Target, a polymerase nucleotidyl transferase domain-containing protein: MTKIEKIKTRLREQVSYLKKQYHIKTLGIFGSYVRGEETPNSDLDILVEFESEYHFGLLTFCRLENYLSDLLGVQVDLVMKDSLKPKIGEQILSEVIYL

Starting antibody Fv, with its heavy (HC) and light (LC) chains each numbered sequentially: VH: EVQLQQSGAELVKPGASVKLSCTASGFDYDHYLLHWVKQRPEQGLEWIGRIDTGKGTTKYDPKFQGKATITADTSSNTAYLQLSSLTSEDTAVYYCARIMSDSYWGQGTTLTVSS VL: DIVLTQSQKFMSTSVGDRVSVTCKASQNIGIALAWYQQKPGQSPKALIYSASIRQSGVPDRFTGSGSGTDFTLTISNVQSEDLAEYFCQQAAGFPRTFGGGTKLEIK

Predicted complex (target, then binder):
Amino acid sequence: MTKIEKIKTRLREQVSYLKKQYHIKTLGIFGSYVRGEETPNSDLDILVEFESEYHFGLLTFCRLENYLSDLLGVQVDLVMKDSLKPKIGEQILSEVIYL
Amino acid sequence: EVQLQQSGAELVKPGASVKLSCTASGFDYDHYLLHWVKQRPEQGLEWIGRIDTGKGTTKYDPKFQGKATITADTSSNTAYLQLSSLTSEDTAVYYCARIMSDSYWGQGTTLTVSS
Amino acid sequence: DIVLTQSQKFMSTSVGDRVSVTCKASQNIGIALAWYQQKPGQSPKALIYSASIRQSGVPDRFTGSGSGTDFTLTISNVQSEDLAEYFCQQAAGFPRTFGGGTKLEIK
Repeated sequence: MTKIEKIKTRLREQVSYLKKQYHIKTLGIFGSYVRGEETPNSDLDILVEFESEYHFGLLTFCRLENYLSDLLGVQVDLVMKDSLKPKIGEQILSEVIYL
Repeated sequence: EVQLQQSGAELVKPGASVKLSCTASGFDYDHYLLHWVKQRPEQGLEWIGRIDTGKGTTKYDPKFQGKATITADTSSNTAYLQLSSLTSEDTAVYYCARIMSDSYWGQGTTLTVSS
Repeated sequence: DIVLTQSQKFMSTSVGDRVSVTCKASQNIGIALAWYQQKPGQSPKALIYSASIRQSGVPDRFTGSGSGTDFTLTISNVQSEDLAEYFCQQAAGFPRTFGGGTKLEIK
């Protein structure tokens, strides 16, 4: 099983728990791991969209990122969909694999 | 088949430094998050810090800043914990570990600091 | 720091019983909690991650529950080999922290 397939499997096992616990609307992976271009220096890029418009705290966001990093055993770079700049956002949305 | 093999027991004098090792085998990839944990009977388990073995970037519990230095050598799949200025408080069993869904713990290395 | 409190330091039980080990977090950690078993003279062994998901090879008599601040490890049909210390550990914040442990004794 490839590294990306293992990551997808582990995230899919968690997806209902994560959506319920963190009010997540959508969760996906993107970036070098999806393109098969990851290096030892690469982070795992995860795109998240929350159901609430509240920033329910930078602390909660950081804790979700830390948790996902330990869960998957690799450094995660958690990105809010709502924070994407238009040009970069188009690139990310064209490659994202939603879970 | 995945294993974390740690270096053998150490007996050292106060004021010295020691470097403990943890070698990973059976993984399909060359970078991961690796944690170091200290265990003493009366103080339980204490997280020292972690390293991204690919980037070499680290995070530490503030209590271990200046005491512990975590490094990794990707070519040998080995991580290291260096402890400096040893005192009797550093006498403990030290574990390397991966946590959460990919959880594996080394067998532990006993460090004894004796005057 | 996120403090994890295991209020029962010692528990005594008999083979076949059901026991519950509790862990309370000082802050909301969602489901970022793991349970470990440590038998005398051995390294910790993971039982549960993400509060309720069993590690591969762990018997289904071990169940984890809870979220937020209150978590429970339940051991149904206790066996003699379950003699161990049980720890919770959080993966929500830095530093990572552990509970103080609960020693389970079998009569």

All structures and effects described here come from a structural model and remain unverified predictions.

The first candidate is HC K55R + I99Y. HC Lys55, in CDR-H2, lies against the target's Asn41 and forms a salt bridge with its Asp43, while HC Ile99, in CDR-H3, rests on its Asp70. The candidate is expected to be a much weaker binder than the starting design, with no reliable placement on the target. The positive charge is preserved, so added bulk at either position may be responsible.

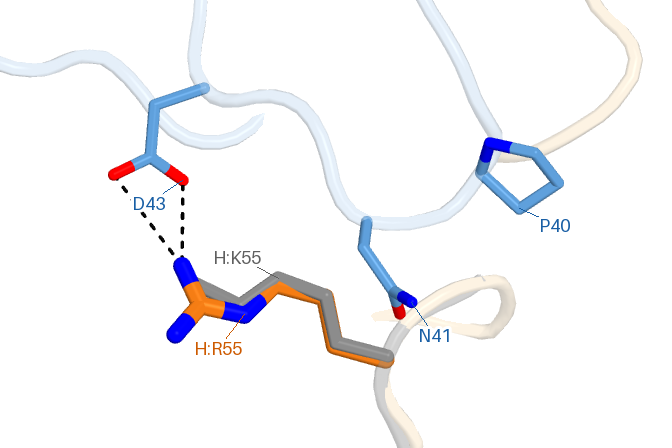
HC K55R beside Pro40, Asn41 and Asp43, with the old side chain gray, the new one orange and target residues blue. The close-ups each come from a single predicted structure, whose polar contacts are dashed; the text counts only contacts that most of the models share.

HC S101T + D102E alters two CDR-H3 neighbors. HC Ser101 touches the target's Arg10 and hydrogen-bonds to the backbone of its Leu71, and HC Asp102 forms a salt bridge with the same arginine. A much weaker binder is expected, and the binding geometry becomes uncertain. Each replacement adds just one carbon, which suggests little spare room around at least one of them.

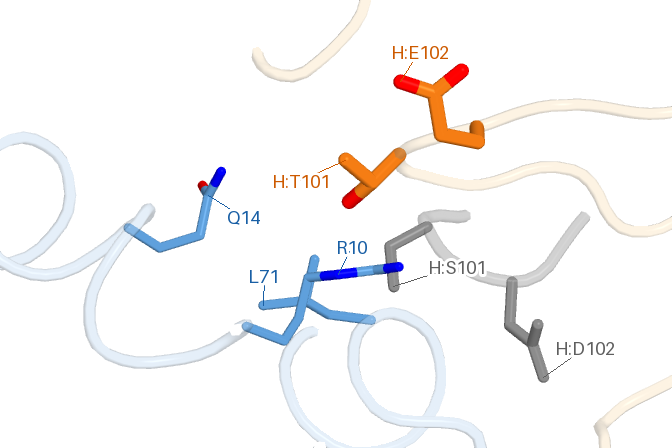
HC S101T + D102E with the target's Arg10, Gln14 and Leu71.

HC H31D + D102M replaces that same aspartate along with HC His31, a CDR-H1 residue that hydrogen-bonds to the target's Lys3 and Tyr33 and leans on its Pro40. This candidate is expected to be a weaker binder, and the model cannot place it with confidence. Losing the histidine's contacts could matter, as could putting a long nonpolar side chain beside a charged arginine.

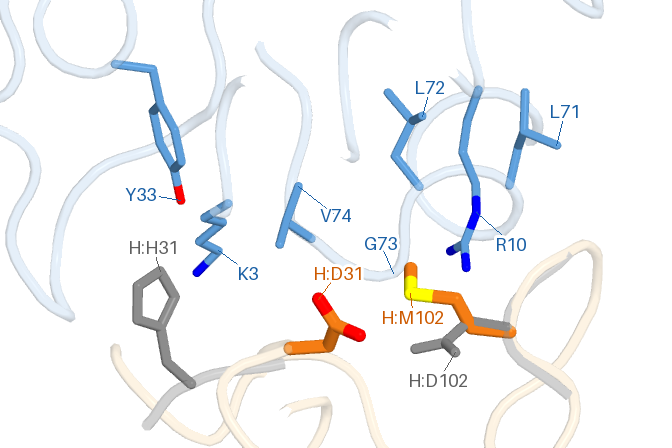
HC H31D + D102M, overlaid on the earlier pose, near the target's Lys3, Arg10 and Tyr33.

In HC Y29L + M100V, the outgoing residues are HC Tyr29 of CDR-H1, which lies along the target's Lys3, and HC Met100 of CDR-H3, which nestles among Tyr67, Asp70 and Leu71 on a target helix. The result is expected to be a much weaker binder, without a dependable pose. Both side chains shrink, and valine in particular may not reach as far as methionine.

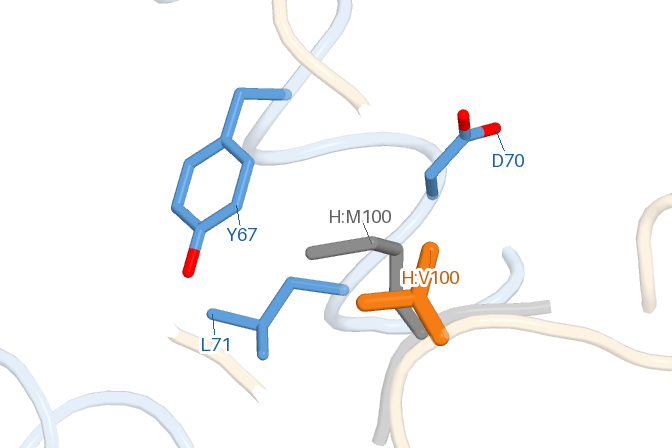
HC M100V with the target's Tyr67, Asp70 and Leu71.

HC S101G + LC S50L exchanges two serines. HC Ser101 bonds to the target's Leu71 backbone, and LC Ser50, in CDR-L2, hydrogen-bonds to the target's Gln14 and Tyr67. The expectation is a much weaker binder, with no clear docking arrangement. Neither new residue has a hydroxyl, so lost hydrogen bonds are a plausible cause, though the two effects cannot be separated.

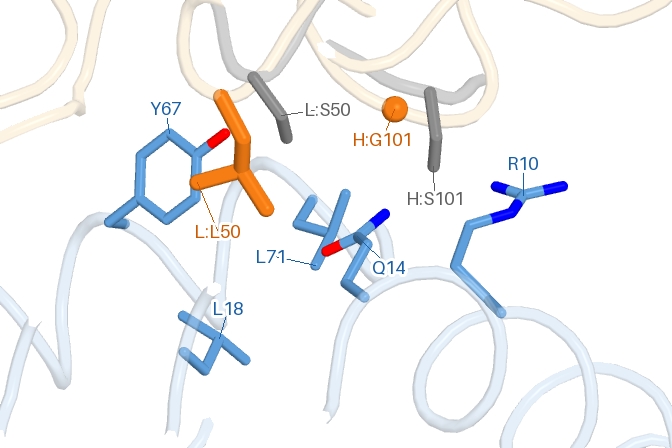
HC S101G + LC S50L with the target's Arg10, Gln14, Tyr67 and Leu71.

HC H31D + D102S again replaces the histidine that meets the target's Lys3, Tyr33 and Pro40 and the aspartate paired with its Arg10. This candidate is expected to be about as strong a binder as the starting design, which stays in place. HC Asp31 takes over the salt bridge to Arg10, HC Ser102 hydrogen-bonds to that arginine, and HC Tyr32 picks up the target's Pro40, Gly73 and Val74. Only HC position 102 differs from the earlier H31D candidate, so a short polar residue appears to suit it better than methionine.

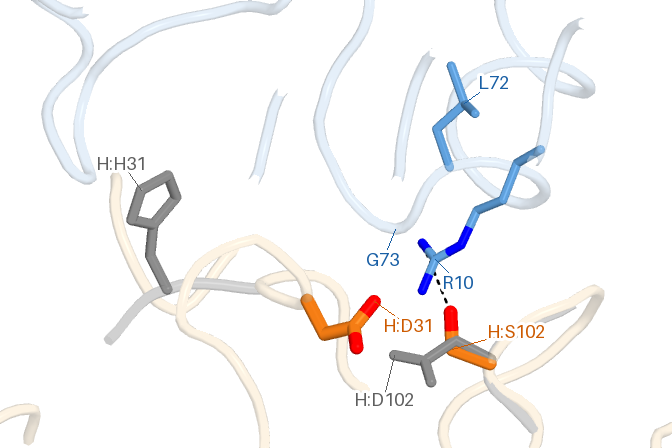
HC H31D + D102S near the target's Arg10, Leu72 and Gly73, with the old binder overlaid on the new pose.

Next comes HC L33Y + LC A91D. HC Leu33, in CDR-H1, covers the target's Ser69, Gly73 and Val74 where a helix gives way to a loop, with a backbone hydrogen bond to Gly73. LC Ala91, in CDR-L3, bonds backbone to backbone with the target's Tyr67 and touches its Asp70. The pair is expected to make a much weaker binder, and no trustworthy pose emerges. Tyrosine may be too large, and the new aspartate may repel the target's Asp70.

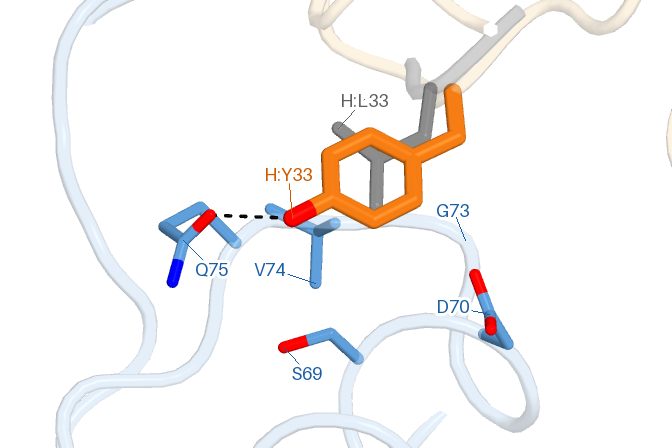
HC L33Y with the target's Ser69, Gly73 and Val74.

LC G30F + I53T changes LC Gly30 in CDR-L1, which only grazes the target's Gln21 and Tyr22, and LC Ile53 in CDR-L2, which rests on its Tyr17. This candidate is expected to be a much stronger binder and becomes the best design so far. LC Phe30 settles against the target's Tyr22 and Thr60, and LC Thr53 hydrogen-bonds to its Gln14. The ring probably covers surface that glycine left open, but either replacement could contribute.

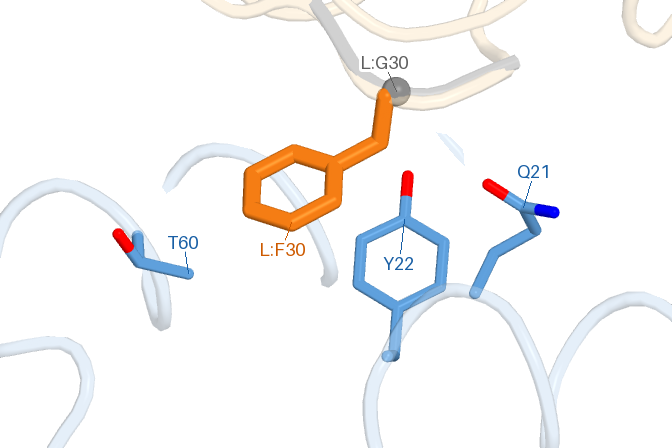
LC G30F with the target's Gln21, Tyr22 and Thr60.

Built on that design, HC D52R + LC G93H replaces a CDR-H2 aspartate lying close to the target's like-charged Asp43 and a CDR-L3 glycine that brushes its Asn66. It is expected to be a much weaker binder, and its position on the target is unresolved. Reversing the charge looks attractive on paper, but both new residues are considerably larger and either may fail to fit.

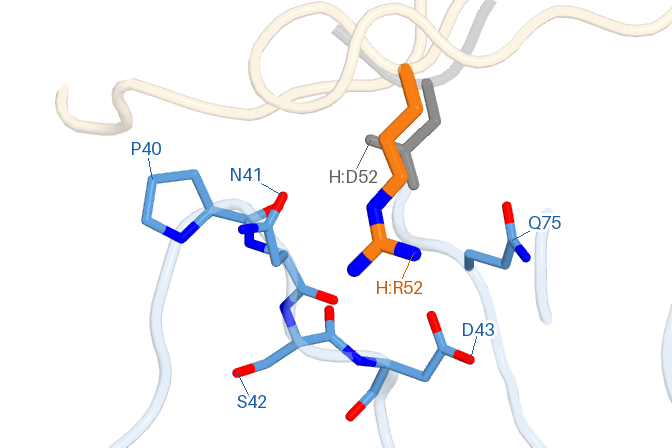
HC D52R, overlaid on the earlier pose, near the target's Asn41, Asp43 and Gln75.

HC D28Q + LC S52I involves HC Asp28 in CDR-H1, which at this stage forms a salt bridge with the target's Lys6, and LC Ser52 in CDR-L2, which has only a glancing contact with its Tyr17. The candidate is expected to be a comparable binder and is not carried forward. HC Gln28 just reaches the target's Met1, LC Ile52 lies against its Tyr17, and HC His35 gains a hydrogen bond to its Asp70. These gains may offset the lost salt bridge.

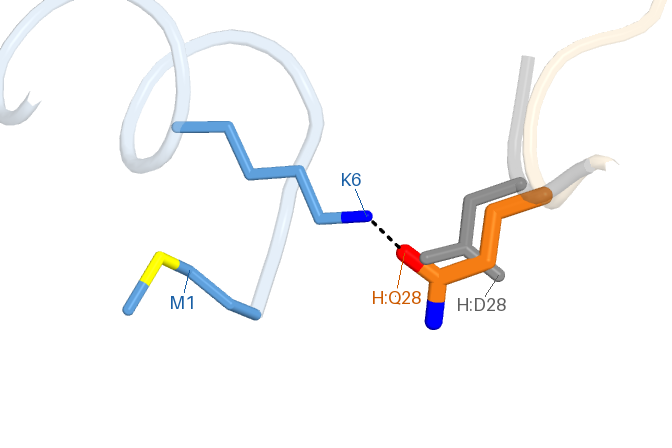
HC D28Q with the target's Met1 and Lys6.

HC L33S is a single replacement of the leucine over the target's Ser69, Gly73 and Val74. A much weaker binder is expected, with no credible pose. Serine could in principle keep the backbone hydrogen bond, so the loss likely reflects the missing nonpolar side chain.

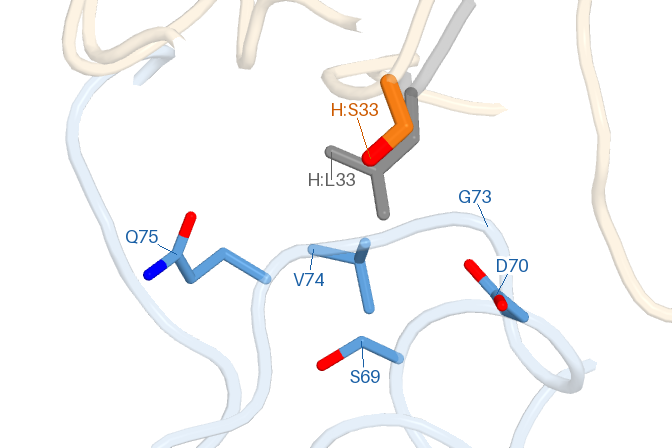
HC L33S with the target's Ser69, Gly73 and Val74.

HC D102T changes only the aspartate that pairs with the target's Arg10. It is expected to be a stronger binder and is now the best design so far. HC Thr102 rests against Arg10, HC Asp28 forms a salt bridge with that arginine, and HC Tyr29 hydrogen-bonds to the target's Leu72 backbone. As in the serine candidate, a short neutral residue here seems to let CDR-H1 supply the charge partner.

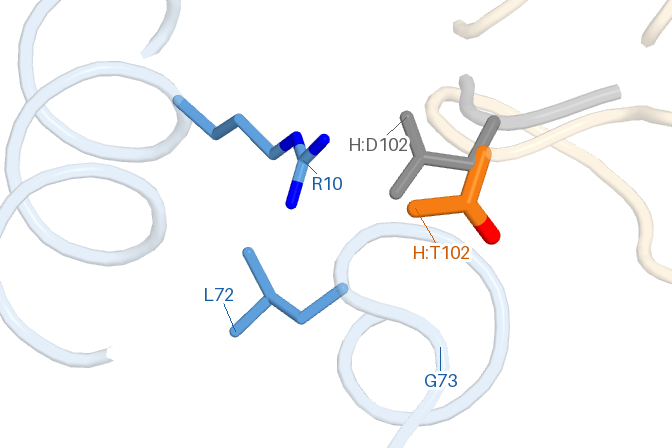
HC D102T with the target's Arg10, Leu72 and Gly73.

LC F30G restores the original glycine in place of the ring that contacts the target's Tyr22 and Thr60. The reversion is expected to be a weaker binder than the best design so far. Glycine again only skims the target's Gln21 and Tyr22, and a hydrogen bond from LC Ser67 to that Gln21 disappears. This isolates a contribution from LC Phe30, probably through aromatic packing, and the phenylalanine stays.

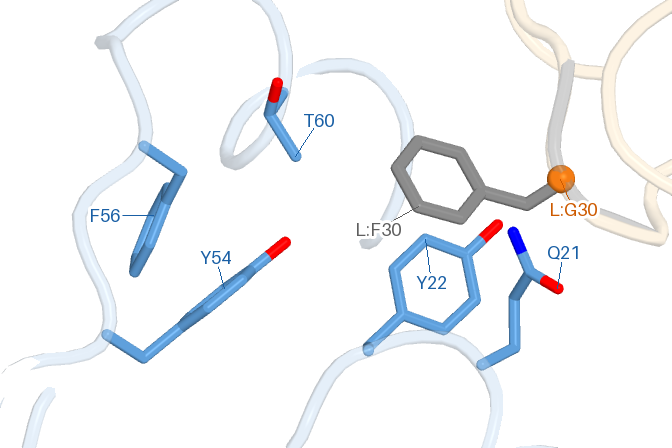
LC F30G with the target's Gln21, Tyr22 and Thr60.

HC L33T returns to the leucine, which now touches the target's Gln75 as well as its Ser69, Gly73 and Val74. The candidate is expected to be a much weaker binder, and the model finds no convincing way to dock it. Threonine's extra methyl group over serine is apparently too little to replace leucine's reach and nonpolar surface.

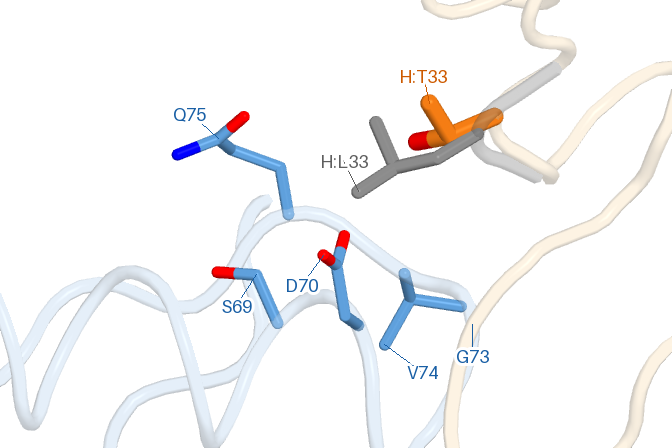
HC L33T, overlaid on the earlier pose, with the target's Ser69, Gly73, Val74 and Gln75.

LC I29V + A92G trims two side chains. LC Ile29, in CDR-L1, is in marginal contact with the target's Tyr22, while LC Ala92, in CDR-L3, touches its Arg63 and hydrogen-bonds through the backbone to its Asn66. Expected to be a stronger binder, this candidate becomes the best design so far. LC Val29 remains peripheral, LC Gly92 keeps the backbone bond, and LC Arg96 gains contact with Asn66. However, HC Arg50 loses a salt bridge to the target's Asp70, and LC Ser67 loses its bond to the target's Gln21. The contacts do not clearly explain the gain, and neither replacement can be credited alone.

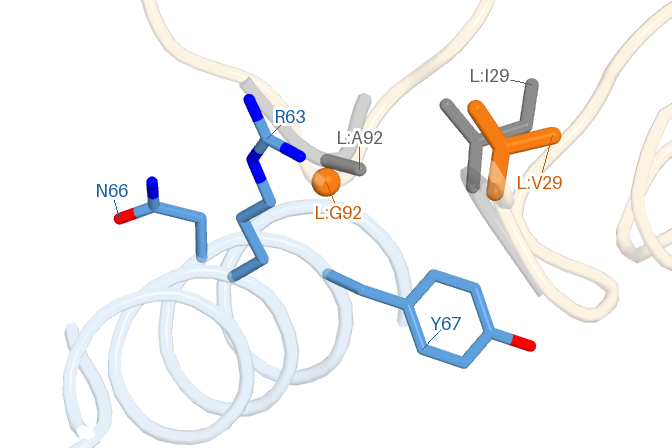
LC I29V + A92G with the target's Arg63, Asn66 and Tyr67.

HC H31V + M100F replaces the histidine at the target's Lys3, Tyr33 and Pro40 and the methionine among its Tyr67, Asp70 and Leu71. This is expected to give a weaker binder. HC Val31 touches the target's Gly73, and HC Phe100 keeps Tyr67 and Asp70 but misses Leu71. HC Tyr32 gains the target's Pro40, Gly73 and Val74, while HC Tyr29 loses its contacts with the target's Lys3, Arg10 and Leu72. Either a rearranged CDR-H1 or the rigid ring's poorer fit could account for the decline.

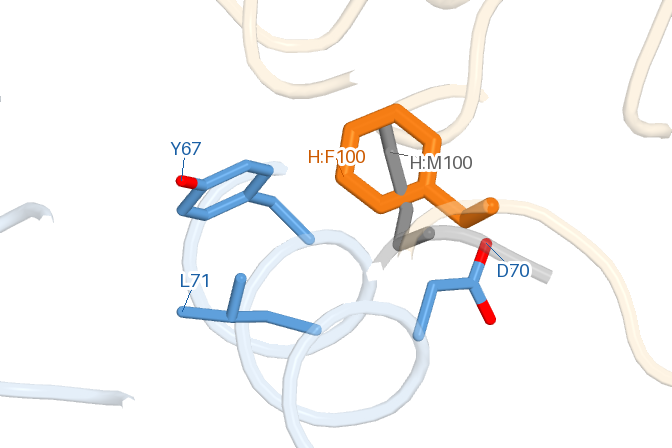
HC M100F with the target's Tyr67, Asp70 and Leu71.

LC G92I puts a branched side chain on the glycine whose backbone bonds to the target's Asn66. It is expected to be a weaker binder. LC Ile92 reaches the target's Arg63 but loses that bond, and LC Ala91 and LC Arg96 lose packing against the target's Asp70 and Asn66, respectively. HC Arg50 regains its salt bridge and LC Phe94 meets Asn66, apparently without compensating. Since alanine and glycine both allow the backbone bond, the extra bulk probably displaces the loop.

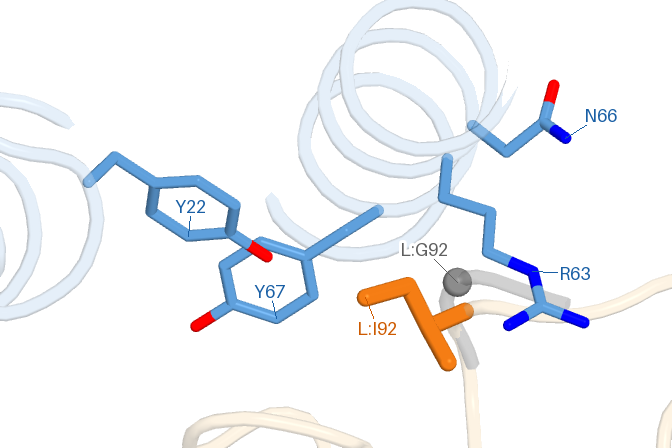
LC G92I with the target's Arg63, Asn66 and Tyr67.

The best design overall carries HC D102T and LC I29V + G30F + I53T + A92G. It is expected to be a much stronger binder than the starting design, and its interface is modelled with confidence.

Final sequence: VH: EVQLQQSGAELVKPGASVKLSCTASGFDYDHYLLHWVKQRPEQGLEWIGRIDTGKGTTKYDPKFQGKATITADTSSNTAYLQLSSLTSEDTAVYYCARIMSTSYWGQGTTLTVSS VL: DIVLTQSQKFMSTSVGDRVSVTCKASQNVFIALAWYQQKPGQSPKALIYSASTRQSGVPDRFTGSGSGTDFTLTISNVQSEDLAEYFCQQAGGFPRTFGGGTKLEIK

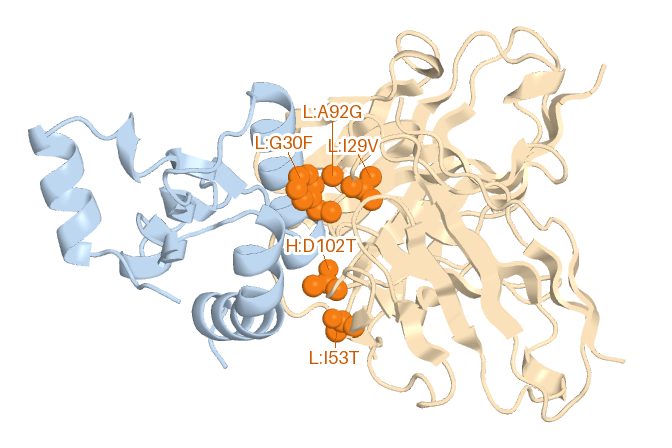
The final complex, with the target pale blue, the binder pale orange and the side chains that differ from the start shown as orange spheres.

The predictions favor a binder that fits closely along the target's helix from Arg63 to Leu72 and the loop after it. The clearest requirement is a medium-sized nonpolar residue, leucine, at HC position 33 over the target's Gly73 and Val74, with serine and threonine to be avoided. An aromatic ring is favored at LC position 30 against the target's Tyr22 and Thr60. HC position 102 does best with a short, neutral, polar threonine, while HC Asp28 pairs with the target's Arg10. LC position 92 should stay small enough for its backbone to reach the target's Asn66.

Evidence from paired replacements is less certain, but it favors keeping the flexible HC Met100 among the target's Tyr67, Asp70 and Leu71, and the small hydroxyls of HC Ser101, LC Ser50 and LC Thr53 for hydrogen bonds to the target's Leu71, Tyr67 and Gln14. It also argues against an acid at LC position 91, facing the target's Asp70, and against extra bulk at HC positions 52, 55 and 99 or LC position 93, even where the charges look compatible.